# Substitutions in an antibody Fv directed at a Sphingorhabdus aspartyl/asparaginyl beta-hydroxylase

Target, from Sphingorhabdus sp. SMR4y (possibly one domain of the enzyme): MSYDTRAWFIWKDLLMPIMDHATRQYGYRERAYPKSMFARLAAGKVIEPHCDGAGSHLLTHKIHIPLATTPDATFQVAGETFHLPAGHAFEVNNIVEHGAFNRGQTDRIHFIFEMYDASQLSSQAA

Starting Fv: VH: QVQLQESGAELVRPGASVKLSCKASGYIIIIQFVNWVKQRPGQGLEWIGNILAIIGSINYNQKFKDKATLTVDKSSNTAYIQLSSPTSEDSAVYYCTRRSDTTDYWGQGTTLTVSA VL: DIQLTQSPALMSASPGEKVTMTCSASSSLKNIYWYQQKPRSSPKPWIYLTSKLASGVPARFSGSGSGTSYSLTISSMEAEDAATYYCQQIYNNTATFGGGTKLELK

In silico complex, binder last:
């Protein structure tokens, strides 16, 4: 869990319903959300292209819900550039080289969380 | 479908605090900025401020910083603007809007009249 | 803070005329937005990101500009285009409107 203790009540009552709704289409029987954060990319700022670390990140979906954005805020993933519109949820491939660019004049704010199928982590007799 | 339904017209005496509402349907109000805009009769649009409730971000036009207070009630999916110590200068139509990166949704406006 | 100055404040055009109105910014901007407002109605999004038409906006409308100078153009005036047009900028989670251009049918 990547949020502080005052965030627990926000997480339970506010963020979990949003994450559950955004990930329903995956069809997993049991979903877990090991990390969540709010990320601000200030106007004119860049997150240089990079690869995320290996390990448990390879087993999880990384989901962005843009809260405030403009089409001048873009992602680059494996050389392809695109914009993530506000009010929708998007899986972003963090295994390949990726970066973010805010060439606009207002902050870009995303809710970002990780999700995995928790039903596959237990070795249970079926 | 996204809709913003504002409260009905208000007539208030000077100095009596007033709270106008903007109920959202078709989306979760706390995950997008709600903006408030003032328009006096026969005059242009003035941006008052906005609120993104999920992260506690509240921004005001400096002109309105001591006049307006923006809040959101998650359980009713409703945004509010409270105007302190209203004067005749506060008589106007007040709009709430939800800004998207490709579209805006506007409420119908609430007419506030502050009696002399 | 960024100020927007719209010119002219008031203008008239006959059906079929080309109409151009301007929005000048006190500082360089990346984009601006335009709204159309008719009497007794809320403003309607009209042009976003300087040049992109909002849904339902007739193709006779266009927007252009960069830096501190932006314009809205109607290639051929129609009676329904009579309205007040506002430009808007958004910077650092705040916004500013221009003073408006009232366009009347001559």
């Amino acid at each position: 869990m990547s949020y502080d203790t005052r965030a627990w009540f926000i997480w339970k009552d506010l963020l979990m319903p949003i994450m559950d709704h955004a990930t329903r289409q995956y069809g997993y029987r049991e979903r877990a959300y090991p990390k969540s954060m709010f990320a601000r990319l200030a106007a004119g700022k860049v997150i240089e292209p990079h690869c995320d670390g290996a390990g448990s990140h390879l087993l999880t979906h990384k989901i962005h819900i843009p809260l405030a954005t403009t089409p001048d805020a873009t992602f680059q993933v494996a050389g392809e550039t695109f914009h993530l519109p506000a009010g929708h949820a998007f899986e972003v491939n963090n295994i390949v080289e990726h970066g973010a660019f805010n060439r606009g004049q207002t902050d870009r704010i995303h809710f970002i969380f990780e999700m995995y199928d928790a039903s596959q982590l237990s070795s249970q007799a079926a | 479908q996204v809709q913003l339904q504002e409260s009905g017209a208000e007539l208030v005496r000077p100095g009596a605090s007033v709270k106008l509402s903007c109920k959202a349907s078709g989306y979760i109000i706390i995950i997008q900025f709600v903006n408030w805009v003032k328009q006096r009769p026969g005059q242009g649009l003035e941006w008052i401020g906005n609120i993104l409730a999920i992260i506690g971000s509240i921004n005001y036009n400096q002109k309105f910083k001591d006049k307006a207070t923006l809040t959101v009630d998650k359980s009713s999916n409703t945004a509010y603007i409270q105007l302190s110590s209203p004067t005749s200068e506060d008589s106007a139509v007040y709009y709430c809007t939800r800004r998207s990166d490709t579209t805006d949704y506007w409420g119908q406006g609430t007419t506030l009249t502050v009696s002399a | 803070d960024i100020q927007l100055t719209q010119s002219p404040a008031l203008m008239s055009a006959s059906p079929g005329e080309k109409v151009t109105m301007t929005c000048s910014a006190s500082s360089s901007l990346k984009n601006i937005y335009w709204y159309q407002q008719k009497p007794r109605s809320s403003p309607k999004p009209w042009i976003y990101l300087t040049s992109k038409l909002a849904s339902g906006v007739p193709a006779r409308f266009s927007g252009s500009g960069s830096g501190t100078s932006y314009s809205l153009t109607i290639s051929s005036m129609e009676a329904e285009d009579a309205a007040t047009y506002y430009c808007q900028q958004i910077y650092n989670n705040t916004a500013t409107f221009g003073g408006g251009t009232k366009l009347e049918l001559k």

The heavy chain began on a hydrophobic patch made of target helix residues L14 and L15 and strand residues F38, A68 and I109. CDR-H3 lay beside target H83 and P85, and the light chain met the target loops around P71, D72, Q105 and T106.

All structures and binding changes here were predicted by computation, not observed. Numbering is sequential along each chain rather than by an antibody scheme. Each mutant was made from the running best and compared with it.

## The hydrophobic patch and the P71 loop

The mutant bearing heavy I55L + light I90R was predicted to perform like the starting design, which remained the running best. Leucine kept isoleucine's contact with target F38 but lost I109, and the backbone hydrogen bond from light position 90 moved from target Q105 to T106. Small gains and losses elsewhere may have cancelled.

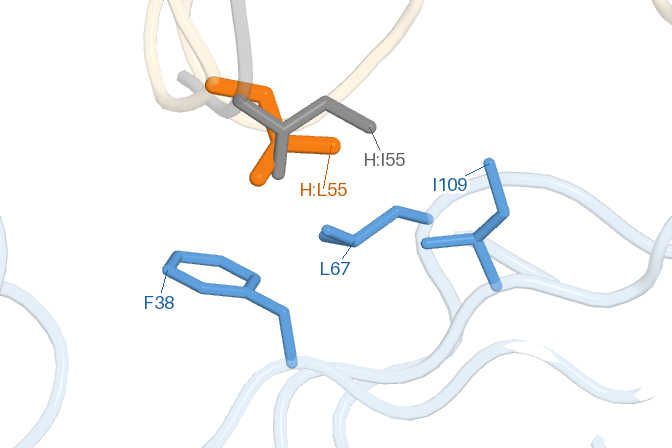
Heavy I55L with target F38, L67 and I109, showing the old side chain in gray, the new one in orange and target residues in blue. In every panel, a dashed line is a polar contact in that particular model; a bond that most other predictions lack is treated as absent in the text.

Modeling suggested that, upon heavy I31L + light N31H, the binder gained affinity, and this became the running best. Heavy I31 had only grazed target I18 and L67, whereas leucine settled against both. Light H31 kept the hydrogen bond to target D72, though backbone bonds involving target Q105 and D13 were lost. Better hydrophobic fit is a plausible cause, but neither substitution was tested alone.

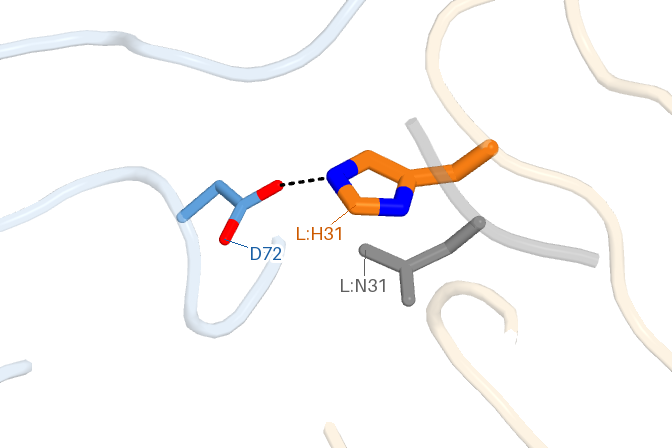
Light N31H beside target D72.

The light L49I variant was predicted to bind about as well and was not kept. Both isomers rested on target P71, suggesting that this contact was indifferent to where the side chain branched.

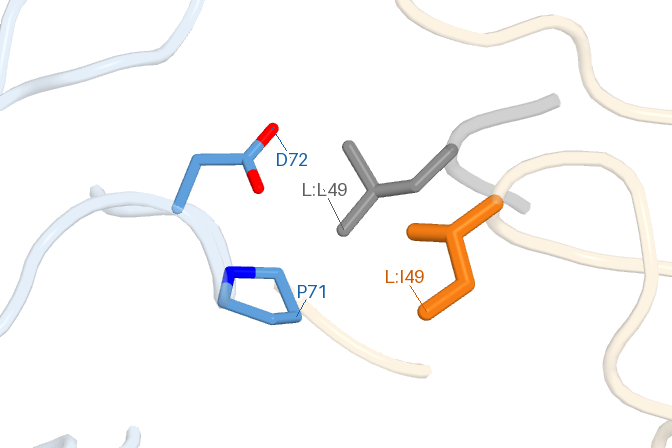
Light L49I with target P71 and D72.

In silico, heavy I30L + heavy I54L + light I90G looked like a wash and was set aside. Heavy L30 loosened its hold on target L14, while heavy L54 gave up target L15 and reached I18 and L67. Light G90 lost steady contact with target Q105 and T106. Packing seemed to have been redistributed without a net gain.

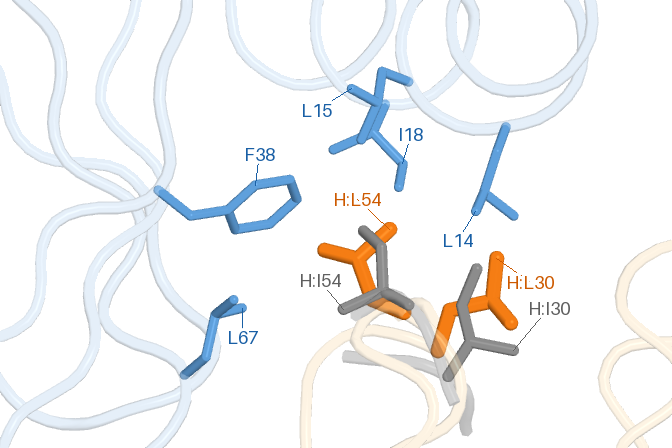
Heavy I54L and I30L among target L14, L15, I18, F38 and L67.

The mutant bearing heavy L31E + F33L + I55Y was predicted to fall far below the running best and was dropped. The original residues had covered target I18 and L67, A68, and F38 and I109, respectively. The mutant could not be placed reliably, so its contacts are unknown. A charge in the hydrophobic patch or crowding by tyrosine could have been responsible.

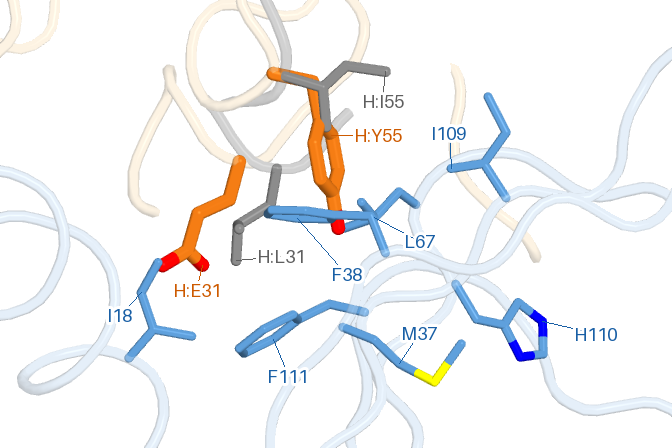
Heavy I55Y and L31E laid onto the earlier design's pose, near target I18, F38, L67 and I109.

## Polar contacts around the patch

Modeling indicated that heavy S57E raised affinity, making it the running best. Serine had no lasting contact, whereas the longer, negatively charged glutamate formed a salt bridge with target R40. That pairing probably outweighed the loss of contact between heavy I54 and target L14.

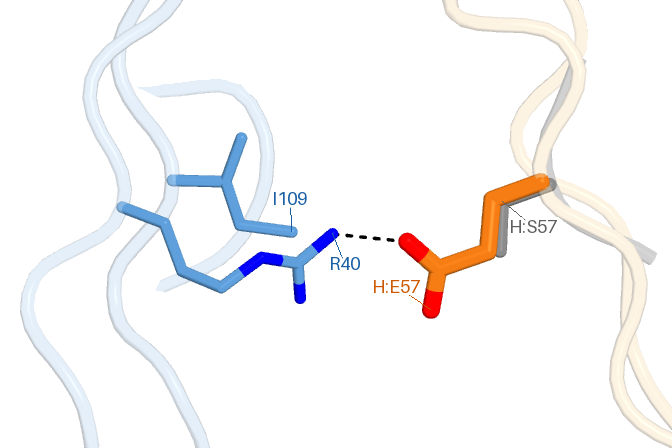
Heavy S57E with target R40 and I109.

The heavy F33Y + I54V + D101I variant was predicted to bind far worse and was discarded. Heavy Y33 added target I109 to its A68 contact, and heavy V54 traded target L15 for W11. Heavy D101 had hydrogen-bonded to target H83 and the A86 backbone and lain against P71 and P85; isoleucine met only target T70. Losing those polar bonds is a likely cost, although the shift along the helix may also have mattered.

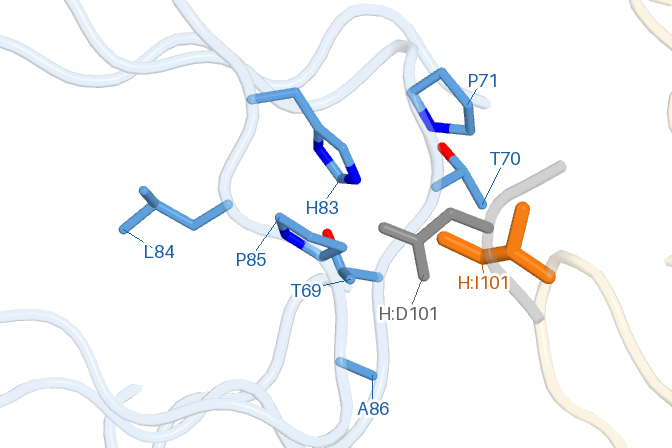
Heavy D101I with target T70, P71, H83, P85 and A86.

Checked in silico, heavy I55N + light K30R looked like a major downgrade and was not kept. Heavy I55 had packed against target F38 and I109, and light K30 had hydrogen-bonded with target R103 and Q105. No dependable pose emerged. Polar asparagine would be expected to suit the patch poorly, but the arginine could also have contributed.

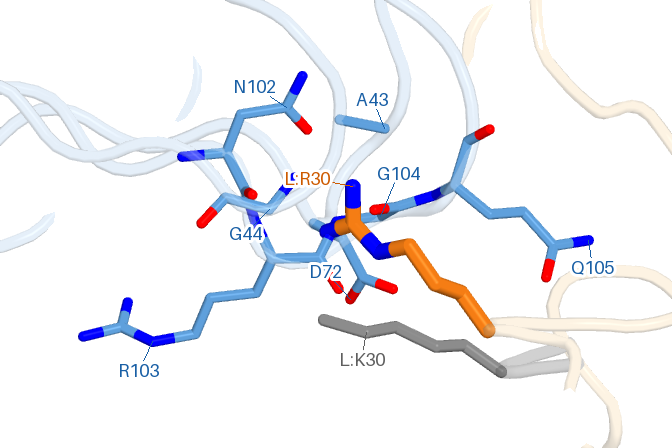
Light K30R laid onto the earlier design's pose, near target D72, R103, G104 and Q105.

## CDR-H3, CDR-H1 and their neighbors

The mutant bearing heavy T102F + light I90F + light Y91F performed like the running best in the model and did not replace it. Heavy F102 lay against target P71 and H83, where threonine had only brushed P71. Light F90 kept the backbone bond to target Q105 and added T106, while light F91 stayed on Q105. The contacts do not explain why the extra packing brought no benefit.

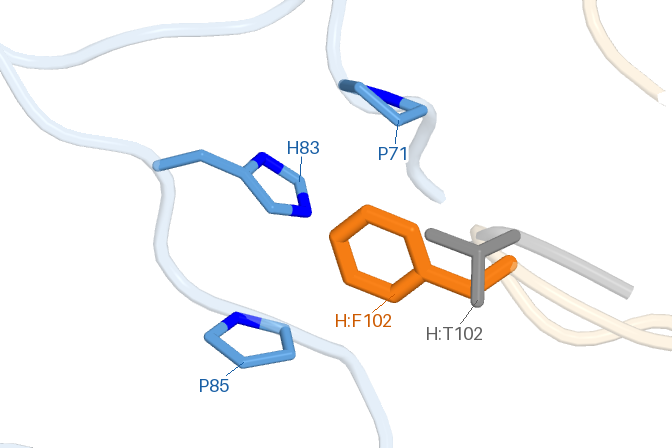
Heavy T102F with target P71, H83 and P85.

Modeling suggested that the binder retained its affinity upon heavy Q32G, which was not adopted. Glutamine had only skimmed target L67, A86 and G87, and glycine still skimmed L67, so the side chain apparently contributed little.

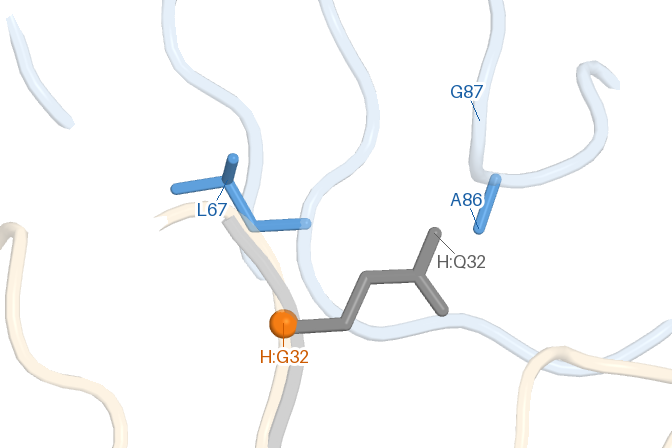
Heavy Q32G near target L67, A86 and G87.

The heavy L31F variant was predicted to bind worse, so leucine stayed. Phenylalanine kept target I18 and L67 and also reached L15, but heavy I54 lost its own contact with L15. The larger ring may have displaced its neighbor in a space that leucine already filled.

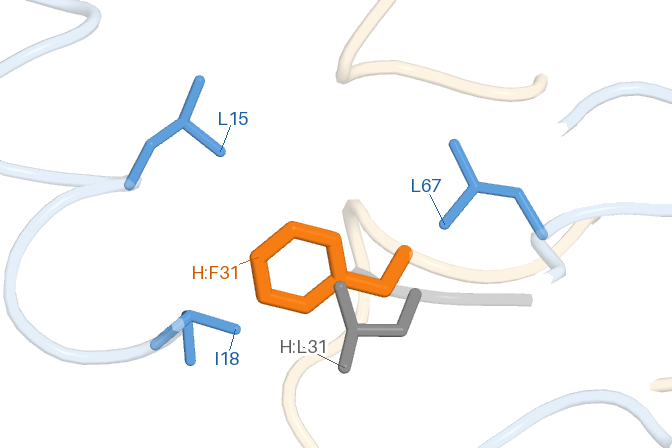
Heavy L31F with target L15, I18 and L67.

In silico, heavy L52Y + light L29I + light N92D looked like a severe downgrade and was dropped. Heavy L52 had rested on target L67, light L29 had rested on target Q105, and light N92 had paired with the Q105 backbone. Without a trustworthy pose, the cause stayed open. Tyrosine might have crowded the patch, or aspartate might have been repelled by target D107.

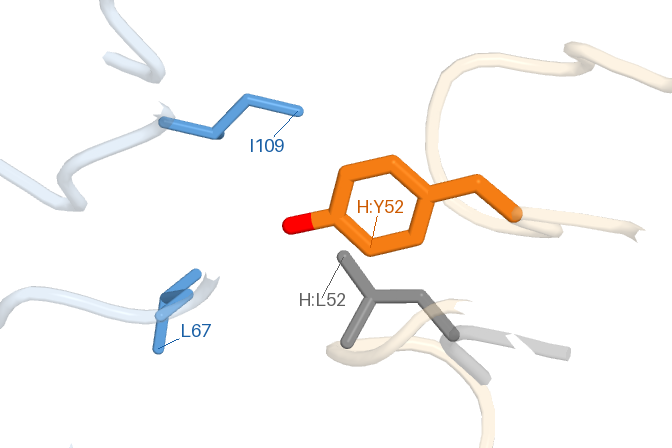
Heavy L52Y with target L67 and I109.

## CDR-L3 and the Q105 loop

The mutant bearing light N92S + N93T + T94L was predicted to outperform the running best and replaced it. Light S92 kept the backbone pairing with target Q105, extended it to D107 and made a further hydrogen bond to D107. Light T93 still packed against target D107 but lacked asparagine's hydrogen bonds, and light position 94 had no steady contact before or after. Heavy F33 also gained target I109. The small serine may have let the backbones align more closely, though no substitution was isolated.

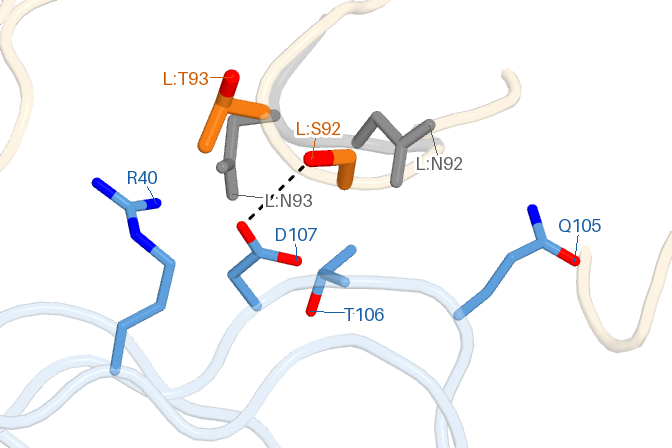
Light N92S and N93T with target R40, Q105, T106 and D107.

Modeling suggested that affinity held steady upon heavy Q32G + light I90K, and the running best stood. Heavy G32 again only grazed target L67. Light K90 kept the backbone bond to target Q105, which needs no particular side chain, but lost isoleucine's packing on T106.

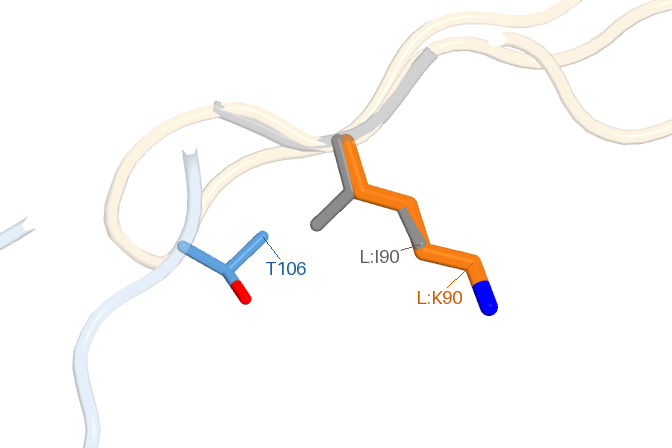
Light I90K beside target T106.

The heavy Q32H + light T93N variant was predicted to bind worse and was rejected. Unlike the loosely placed glutamine, heavy H32 hydrogen-bonded to the target L67 backbone and pressed against A86, but heavy L52 lost L67. Light N93 sat only loosely near target D107, and light S92 lost its backbone pairing with that residue. Either disturbance could account for the decline.

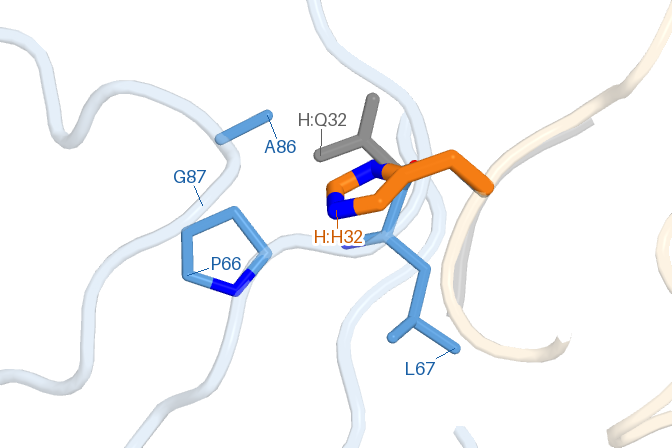
Heavy Q32H with target P66, L67, A86 and G87.

Checked alone in silico, light I90K looked like a wash and was not kept. Lysine again preserved the bond to target Q105 without packing on T106. Hydrogen bonds from light S92 to target D107 and from heavy D101 to target A86 lapsed, perhaps offset by heavy D101 meeting target T69 and T70.

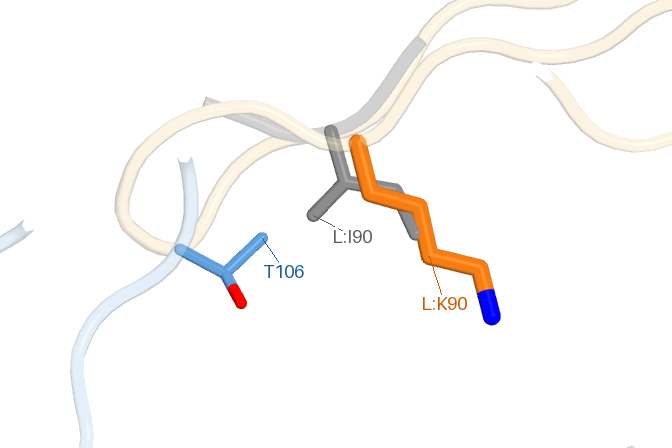
Light I90K, as a single substitution, next to target T106.

The mutant bearing heavy R99Q + light I90K was predicted to match the running best, which stayed in place. Neither arginine nor glutamine at heavy 99 engaged the target steadily, so that charge seemed dispensable. Light K90 again kept its bond to target Q105 and lost T106.

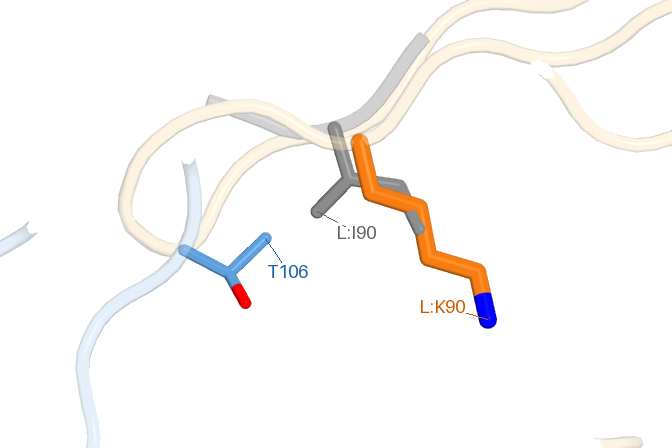
Light I90K with target T106, in the mutant also carrying heavy R99Q.

## The interface as a whole

The best design carried heavy I31L + S57E and light N31H + N92S + N93T + T94L. It was predicted to bind far better than the starting Fv, with moderate confidence in the modeled interface.

Final Fv: VH: QVQLQESGAELVRPGASVKLSCKASGYIIILQFVNWVKQRPGQGLEWIGNILAIIGEINYNQKFKDKATLTVDKSSNTAYIQLSSPTSEDSAVYYCTRRSDTTDYWGQGTTLTVSA VL: DIQLTQSPALMSASPGEKVTMTCSASSSLKHIYWYQQKPRSSPKPWIYLTSKLASGVPARFSGSGSGTSYSLTISSMEAEDAATYYCQQIYSTLATFGGGTKLELK

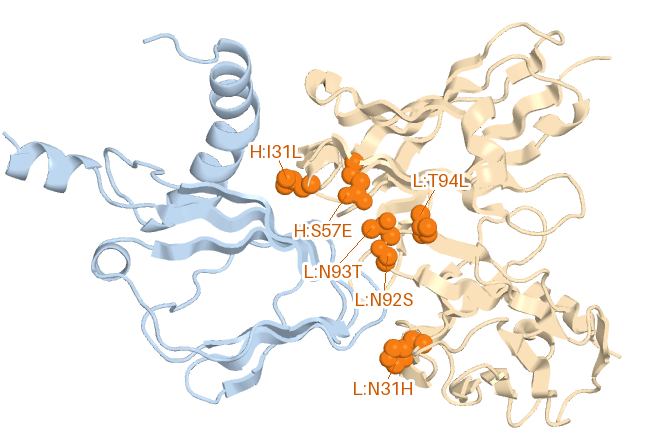
The final complex, with the target in pale blue, the binder in pale orange and side chains that differ from the start as orange spheres.

The predictions favored medium-sized aliphatic residues at heavy 31, 52, 54 and 55 over target L15, I18, F38, L67 and I109, with heavy F33 on target A68. Around that patch they favored glutamate at heavy 57 facing target R40, and retaining heavy D101 beside target H83 and A86. In the light chain they favored a hydrogen-bonding residue at 31 for target D72, and small polar S92 and T93 along target Q105 to D107. Light 90 tolerated very different side chains, and extra bulk at heavy 102 brought no evident gain.

The predictions argued against phenylalanine at heavy 31. On the weaker evidence of combined substitutions, they also disfavored charged, polar or bulkier residues at heavy 31, 52 and 55, a hydrophobic replacement for heavy D101, and changes that disrupt the backbone pairing of light 92 with the target.